A minibinder against a Brevibacillus PadR-type transcription regulator

The starting design is a 75-residue helical minibinder that lays its first helix across the target, a PadR N-terminal domain-containing protein from Brevibacillus. All structures and effects described here are computed, judged at the interface of predicted complexes rather than measured.

Target sequence: MKYALLELLSTEPMHGYQMMKGLEEKTGGLYSPSPGSIYPTLQMLEDRELVTSEDVGGKKTYSITEAGLVFLQERQTEEKREISKEQVPADLRERNLELQQELHELVETMKVLQKKAENDPVQLSRLIFFVKKVRHKLEGHFGEDAHR

Starting binder: SMSIKEKVLIMLRLFGSDFKSVKEREKIKKFVENMSDEEFEKLFEEAKKELGDLSKMNDKKFKDLLKFLLKKANQ

Computed backbone of the complex, before any changes:
Amino acid sequence: MKYALLELLSTEPMHGYQMMKGLEEKTGGLYSPSPGSIYPTLQMLEDRELVTSEDVGGKKTYSITEAGLVFLQERQTEEKREISKEQVPADLRERNLELQQELHELVETMKVLQKKAENDPVQLSRLIFFVKKVRHKLEGHFGEDAHR
Amino acid sequence: SMSIKEKVLIMLRLFGSDFKSVKEREKIKKFVENMSDEEFEKLFEEAKKELGDLSKMNDKKFKDLLKFLLKKANQ
Repeated sequence: MKYALLELLSTEPMHGYQMMKGLEEKTGGLYSPSPGSIYPTLQMLEDRELVTSEDVGGKKTYSITEAGLVFLQERQTEEKREISKEQVPADLRERNLELQQELHELVETMKVLQKKAENDPVQLSRLIFFVKKVRHKLEGHFGEDAHR
Repeated sequence: SMSIKEKVLIMLRLFGSDFKSVKEREKIKKFVENMSDEEFEKLFEEAKKELGDLSKMNDKKFKDLLKFLLKKANQ
């Protein structure tokens, strides 16, 4: 339930009734989630700061947070890792493409941060230190790229 | 215009984690994906005979359907 709600909110903000209708519609009307399961789950997600709510015209509208997006992404990564221990080569190609996409996004993020820091010597030094620390941790965890 | 097979696969993706482990869900997914729409419709009619009406499922009926499908996948 919690991941289905986070996935739905990852597309746009919704109130609880919209989410129930949206989930039912995604299943072609075959599954009807109950209000008794959705609203307690939304409260738990809000308590964990994975969603936020705002009253708009007397209706409580929910939005996914950055932490909610990370939480949703981490679940997908963890499930793929468990499967990969038993999976065929086609799944390995898919995972390599996923890693390549994540590396691309990381490079683009680092370019933005570099641009923001380019005229701030303190922030530039902090960014350099952080990048060096991350590189060192990666080499320590995966170990096989110590050659260069 | 969605087939019953496609609807069940969507339900498994969105809600399956509440009822089944990652490994169980993958086994069900592969089992169902390897069936034609016609083969799955016959299996779904068989599930209706065992579980009752499945035209609009609540949580209990969906859990029972996943149990049925996992049992068939293990055969």

On that first helix, binder I4, K7 and M11 gather around the target loop that carries L30 and Y31, while F15 and D18 meet the target's N-terminal M1. Binder R13 pairs with target E7, and S17 hydrogen-bonds to target R75. The second helix rests on target E79, I83 and E86. Further along the binder, K56, M57 and D59 approach the L30 loop too. Each candidate is compared with the incumbent, the best design so far.

The first candidate, V8I, is predicted to be harmless. Valine only grazes target L30, and the slightly longer isoleucine packs against it, but the closer fit brings no clear benefit. The starting design remains the incumbent.

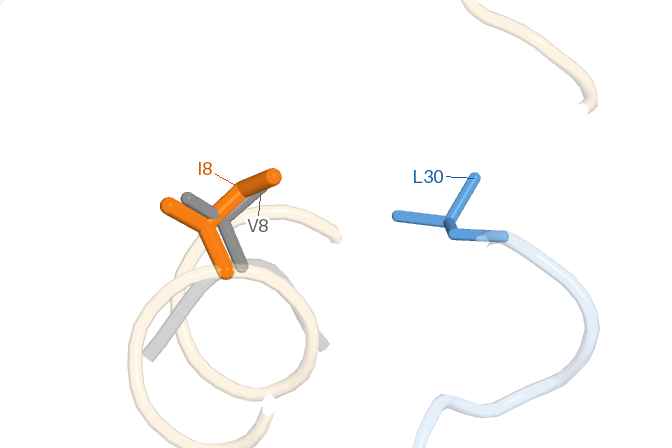
V8I beside target L30, with the old side chain in gray, the new one in orange and target residues in blue. These views use one predicted model apiece and draw its polar contacts as dashes; the text goes by what most predictions agree on, which may be fewer bonds.

V22N leaves predicted affinity about the same. The binder gives up valine's contact with target I83, and asparagine finds no lasting partner. Binder R13 loses its salt bridge, while L14, F15 and D59 pick up contacts, so the changes may cancel. The edit is not kept.

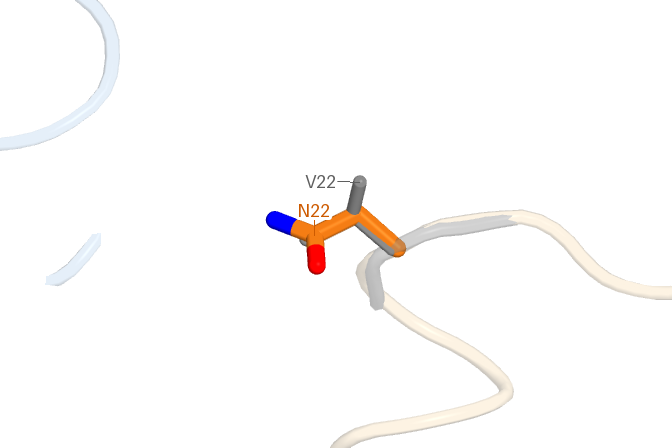
V22N, with the old binder laid onto the new pose and no target residue near enough to draw.

S17D is predicted to be helpful and becomes the incumbent. Serine's hydrogen bond to target R75 gives way to an aspartate that bonds to the backbone of target M1, forms a salt bridge with K2 and packs on Y3. Binder L14 also gains a backbone hydrogen bond to M1, though K7 loses its bond to target G28. A short acidic side chain probably suits this spot because it can accept a backbone hydrogen bond and answer the nearby lysine at once.

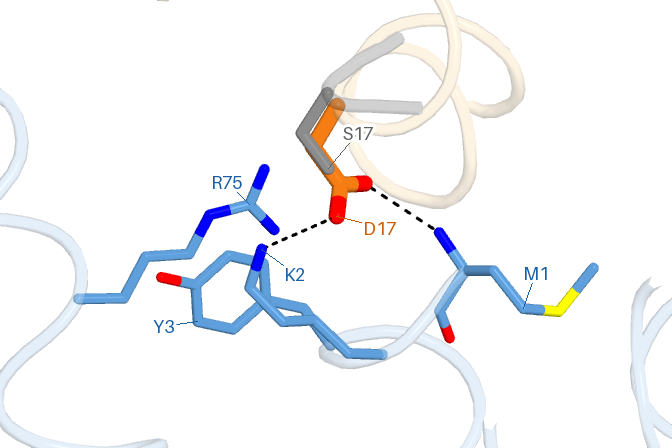
S17D with target M1, K2, Y3 and R75.

With I10T, the model finds the binder about as likely to bind. Both isoleucine and threonine merely brush target K26, which would explain the indifference to a smaller, more polar residue. The incumbent stays.

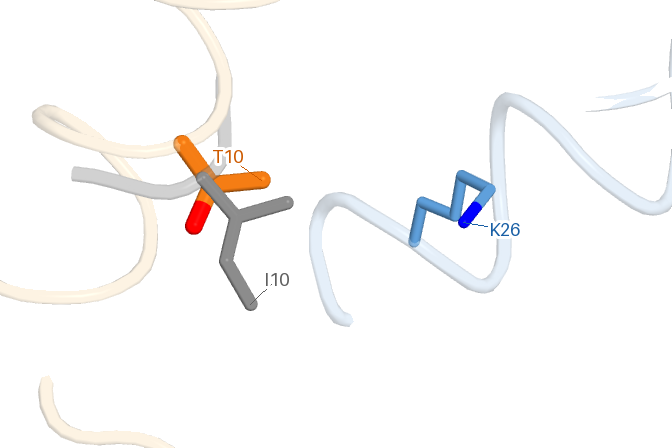
I10T beside target K26.

D18E lowers predicted affinity. Glutamate keeps the charge and still lies against target M1, but it loses aspartate's hydrogen bond to the M1 backbone, and binder D17 loses its salt bridge to target K2. One extra methylene seems enough to put the carboxylate out of position.

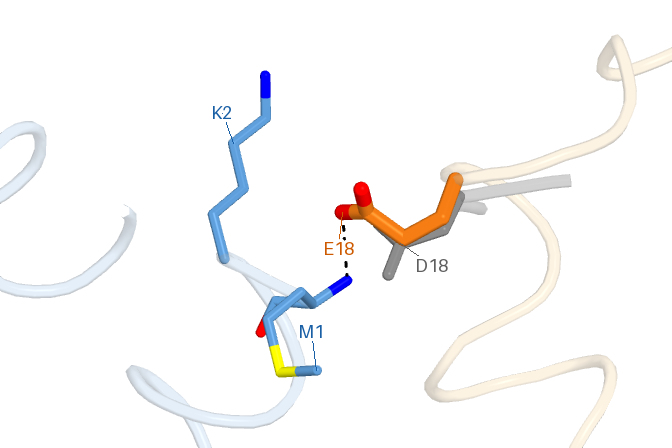
D18E with target M1 and K2.

D18Y is predicted to be harmful as well. Tyrosine also packs on target M1 without bonding to its backbone. The backbone hydrogen bonds from binder L14 to M1 and from R13 to target R75 disappear, and R13 ends up near the like charge of target K26. Together, the two substitutions suggest that touching M1 cannot replace aspartate's hydrogen bond, so D18 stays.

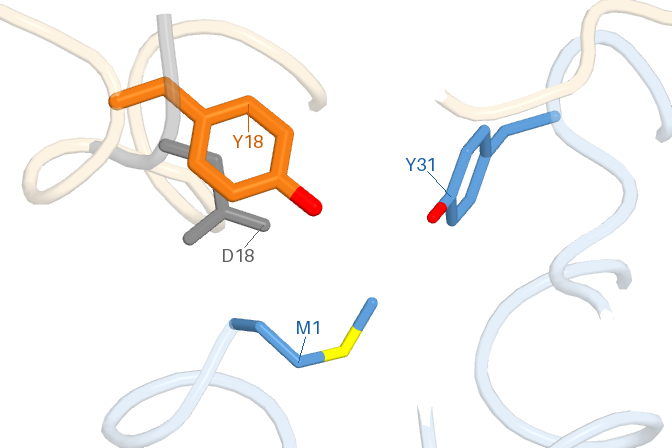
D18Y with target M1 and Y31.

V22W makes the binder less likely to bind, by the model. In the incumbent, valine sits against target E79, E82 and I83, whereas tryptophan holds no consistent contact. Binder D18 also comes away from target M1, and R13 from target E7. The large ring may be disturbing how the whole binder seats.

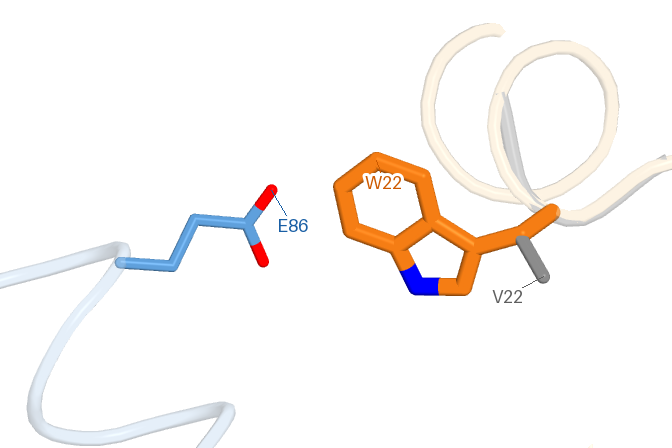
V22W near target E86, with the old binder laid onto the new pose.

Predicted affinity is also lower for V22L. Leucine loses the same contacts with target E79, E82 and I83, with no other change to point to. Asparagine lost contact harmlessly, although in the earlier design, so the site may object to bulk more than it demands a hydrophobic residue. Valine is retained.

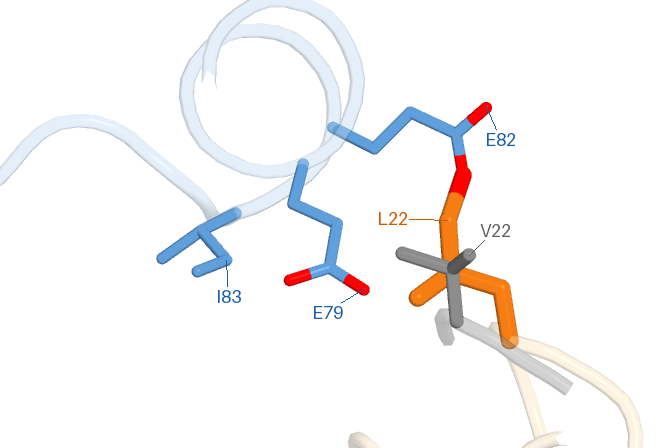
V22L with target E79, E82 and I83.

M11L is predicted to be harmful. Leucine touches target T27, L30 and Y31 just as methionine does, so the contacts do not explain the result. Possibly the flexible, unbranched methionine fits among them better.

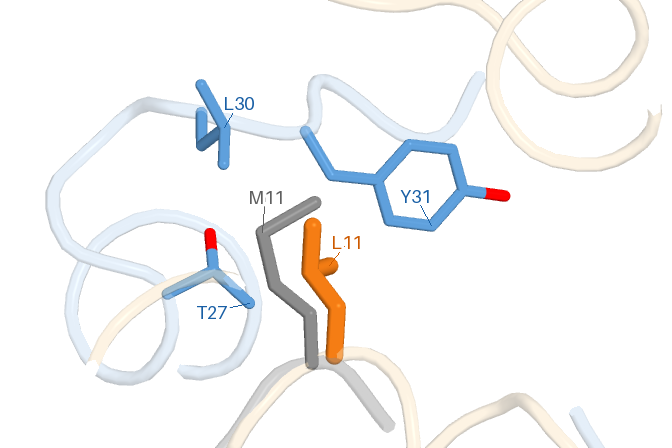
M11L with target T27, L30 and Y31.

F15L raises predicted affinity, and the new incumbent carries S17D+F15L. Phenylalanine reaches target M1, A4, L23, T27 and Y31, while leucine keeps only M1 and Y31. Binder D59 and F62 also give up contacts. In exchange, binder I4 settles on target L30, I10 on T27, and K7 regains its hydrogen bond to the G28 backbone. The smaller side chain may let the first helix seat better, even though it touches less of the target itself.

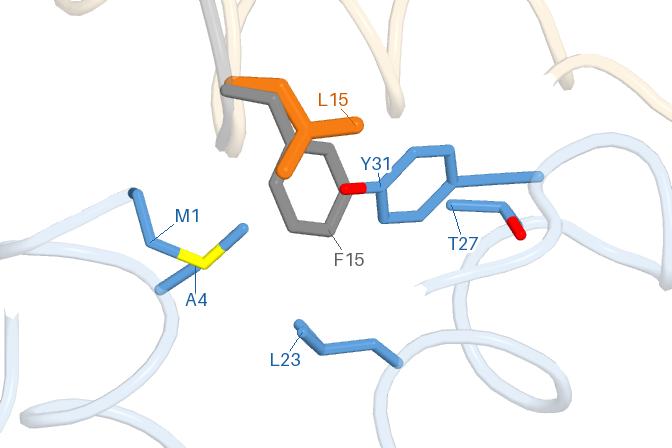
F15L with target M1, A4, L23, T27 and Y31.

Tried on this new incumbent, M11L again gives lower predicted affinity. This time leucine keeps target T27 and Y31 but misses L30, and binder D17 loses its salt bridge to target K2. Methionine is preferred in both settings, which points to side-chain shape mattering as well as hydrophobicity.

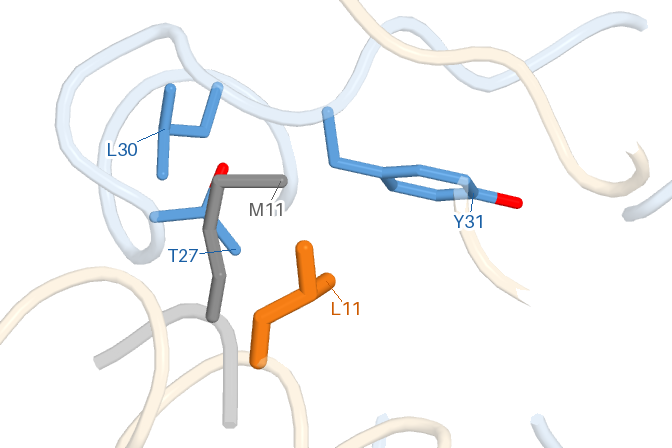
M11L in the F15L background, with target T27, L30 and Y31.

D17M is less likely to bind, by the model. Methionine lies against target Y3, Q76 and E79, but it cannot reproduce aspartate's hydrogen bond to the M1 backbone or its salt bridge with K2. Binder R13, L15 and D59 lose contacts too. The new packing appears to be a poor trade for those polar interactions.

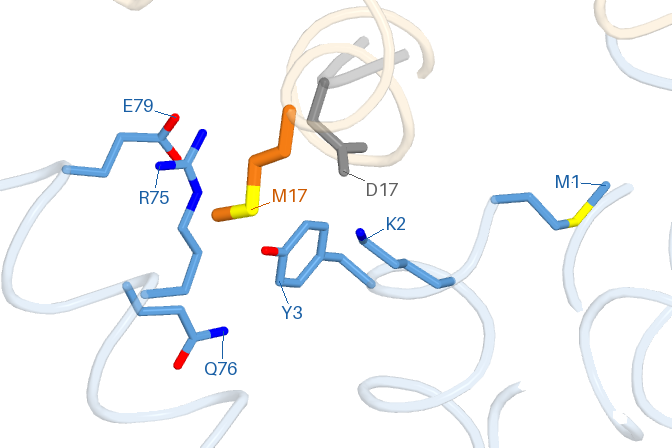
D17M with target M1, K2, Y3, R75, Q76 and E79.

L14K is predicted to be very harmful. Lysine forms a salt bridge with target E7 and still touches K26, but the packing on A4 and the backbone hydrogen bond to M1 are gone. Binder R13 meanwhile loses its own bridge to E7, and D17 its bridge to target K2. The lysine seems simply to take over a neighbor's partner while placing charge where a nonpolar side chain fits.

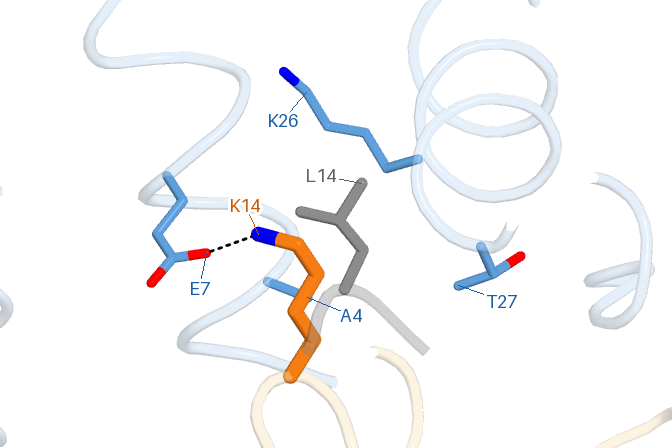
L14K with target A4, E7, K26 and T27.

S55T is harmless in the prediction. Serine and threonine alike only skim target G29 and L30 from a binder loop, so the added methyl has little to act on. Binder K56 slips off target S32 at no evident cost, and the incumbent is unchanged.

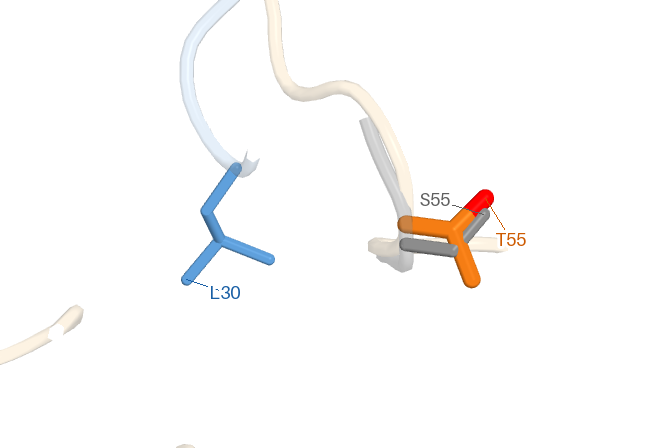
S55T beside target L30.

For M57I, predicted affinity is again about level, and the edit is not adopted. Isoleucine preserves the packing on target L30 and the backbone hydrogen bonds to L30 and S32. Those bonds belong to the main chain, which probably explains why another hydrophobic side chain serves equally well.

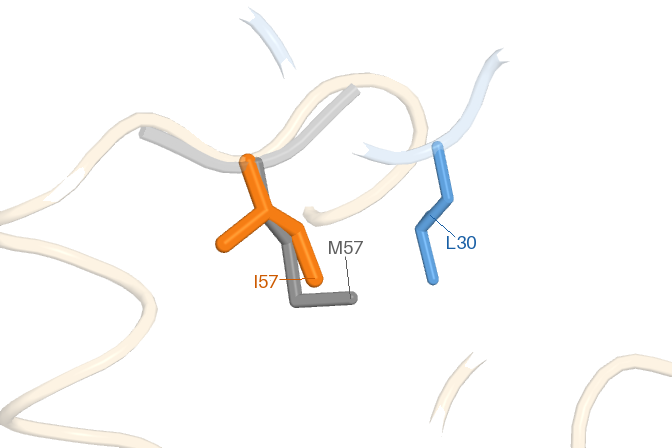
M57I beside target L30.

M11K makes the binder far less likely to bind, by the model. Where methionine nestles among target T27, L30 and Y31, lysine yields no reliably placed complex, so there are no new contacts to read. The likely cause is a charge forced into a largely nonpolar patch.

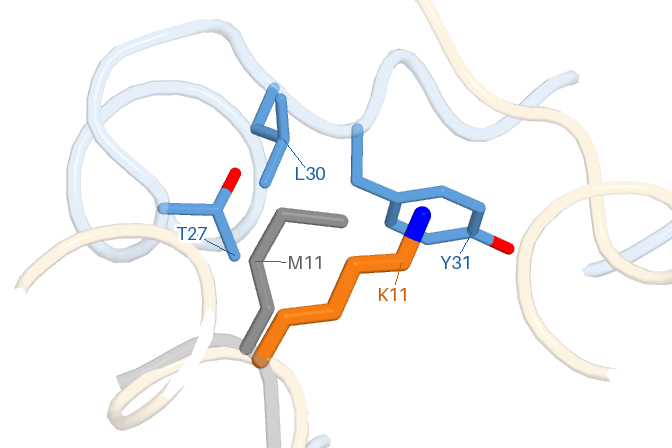
M11K with target T27, L30 and Y31.

D17G is predicted to be harmful. With no side chain, the position loses its bonds to target M1 and K2 and hardly reaches R75, and binder R13 loses its backbone hydrogen bond to R75. Glycine may also loosen the helix. Since serine, methionine and glycine all fall short of aspartate, the carboxylate is probably what counts.

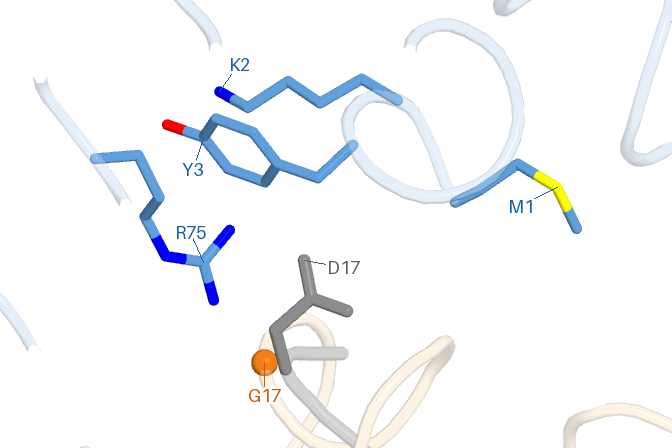
D17G with target M1, K2, Y3 and R75.

The best design overall is S17D+F15L, with much higher predicted affinity than the start and a confidently modelled interface.

Final binder: SMSIKEKVLIMLRLLGDDFKSVKEREKIKKFVENMSDEEFEKLFEEAKKELGDLSKMNDKKFKDLLKFLLKKANQ

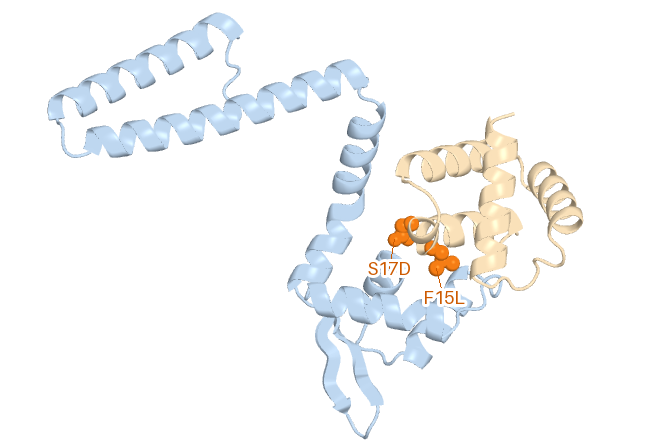
The final complex, with the target in pale blue, the binder in pale orange and the side chains that differ from the start as orange spheres.

Against this target, the predictions favor a first helix that presents a nonpolar face beside a pair of short acidic side chains. The nonpolar face needs methionine at binder position 11 for target T27, L30 and Y31, leucine at 14 for target A4 and K26, and leucine rather than phenylalanine at 15. Aspartates at binder 17 and 18 hold the backbone of target M1, with D17 also pairing with target K2. A compact residue such as valine suits binder position 22, against the target helix bearing I83. Binder positions 8, 10, 55 and 57 tolerate the modest changes tried without gaining from them. The predictions argue against lysine at 11 or 14 above all, and also against leucine at 11, bulkier side chains at 22, and giving up either aspartate, even for glutamate at 18.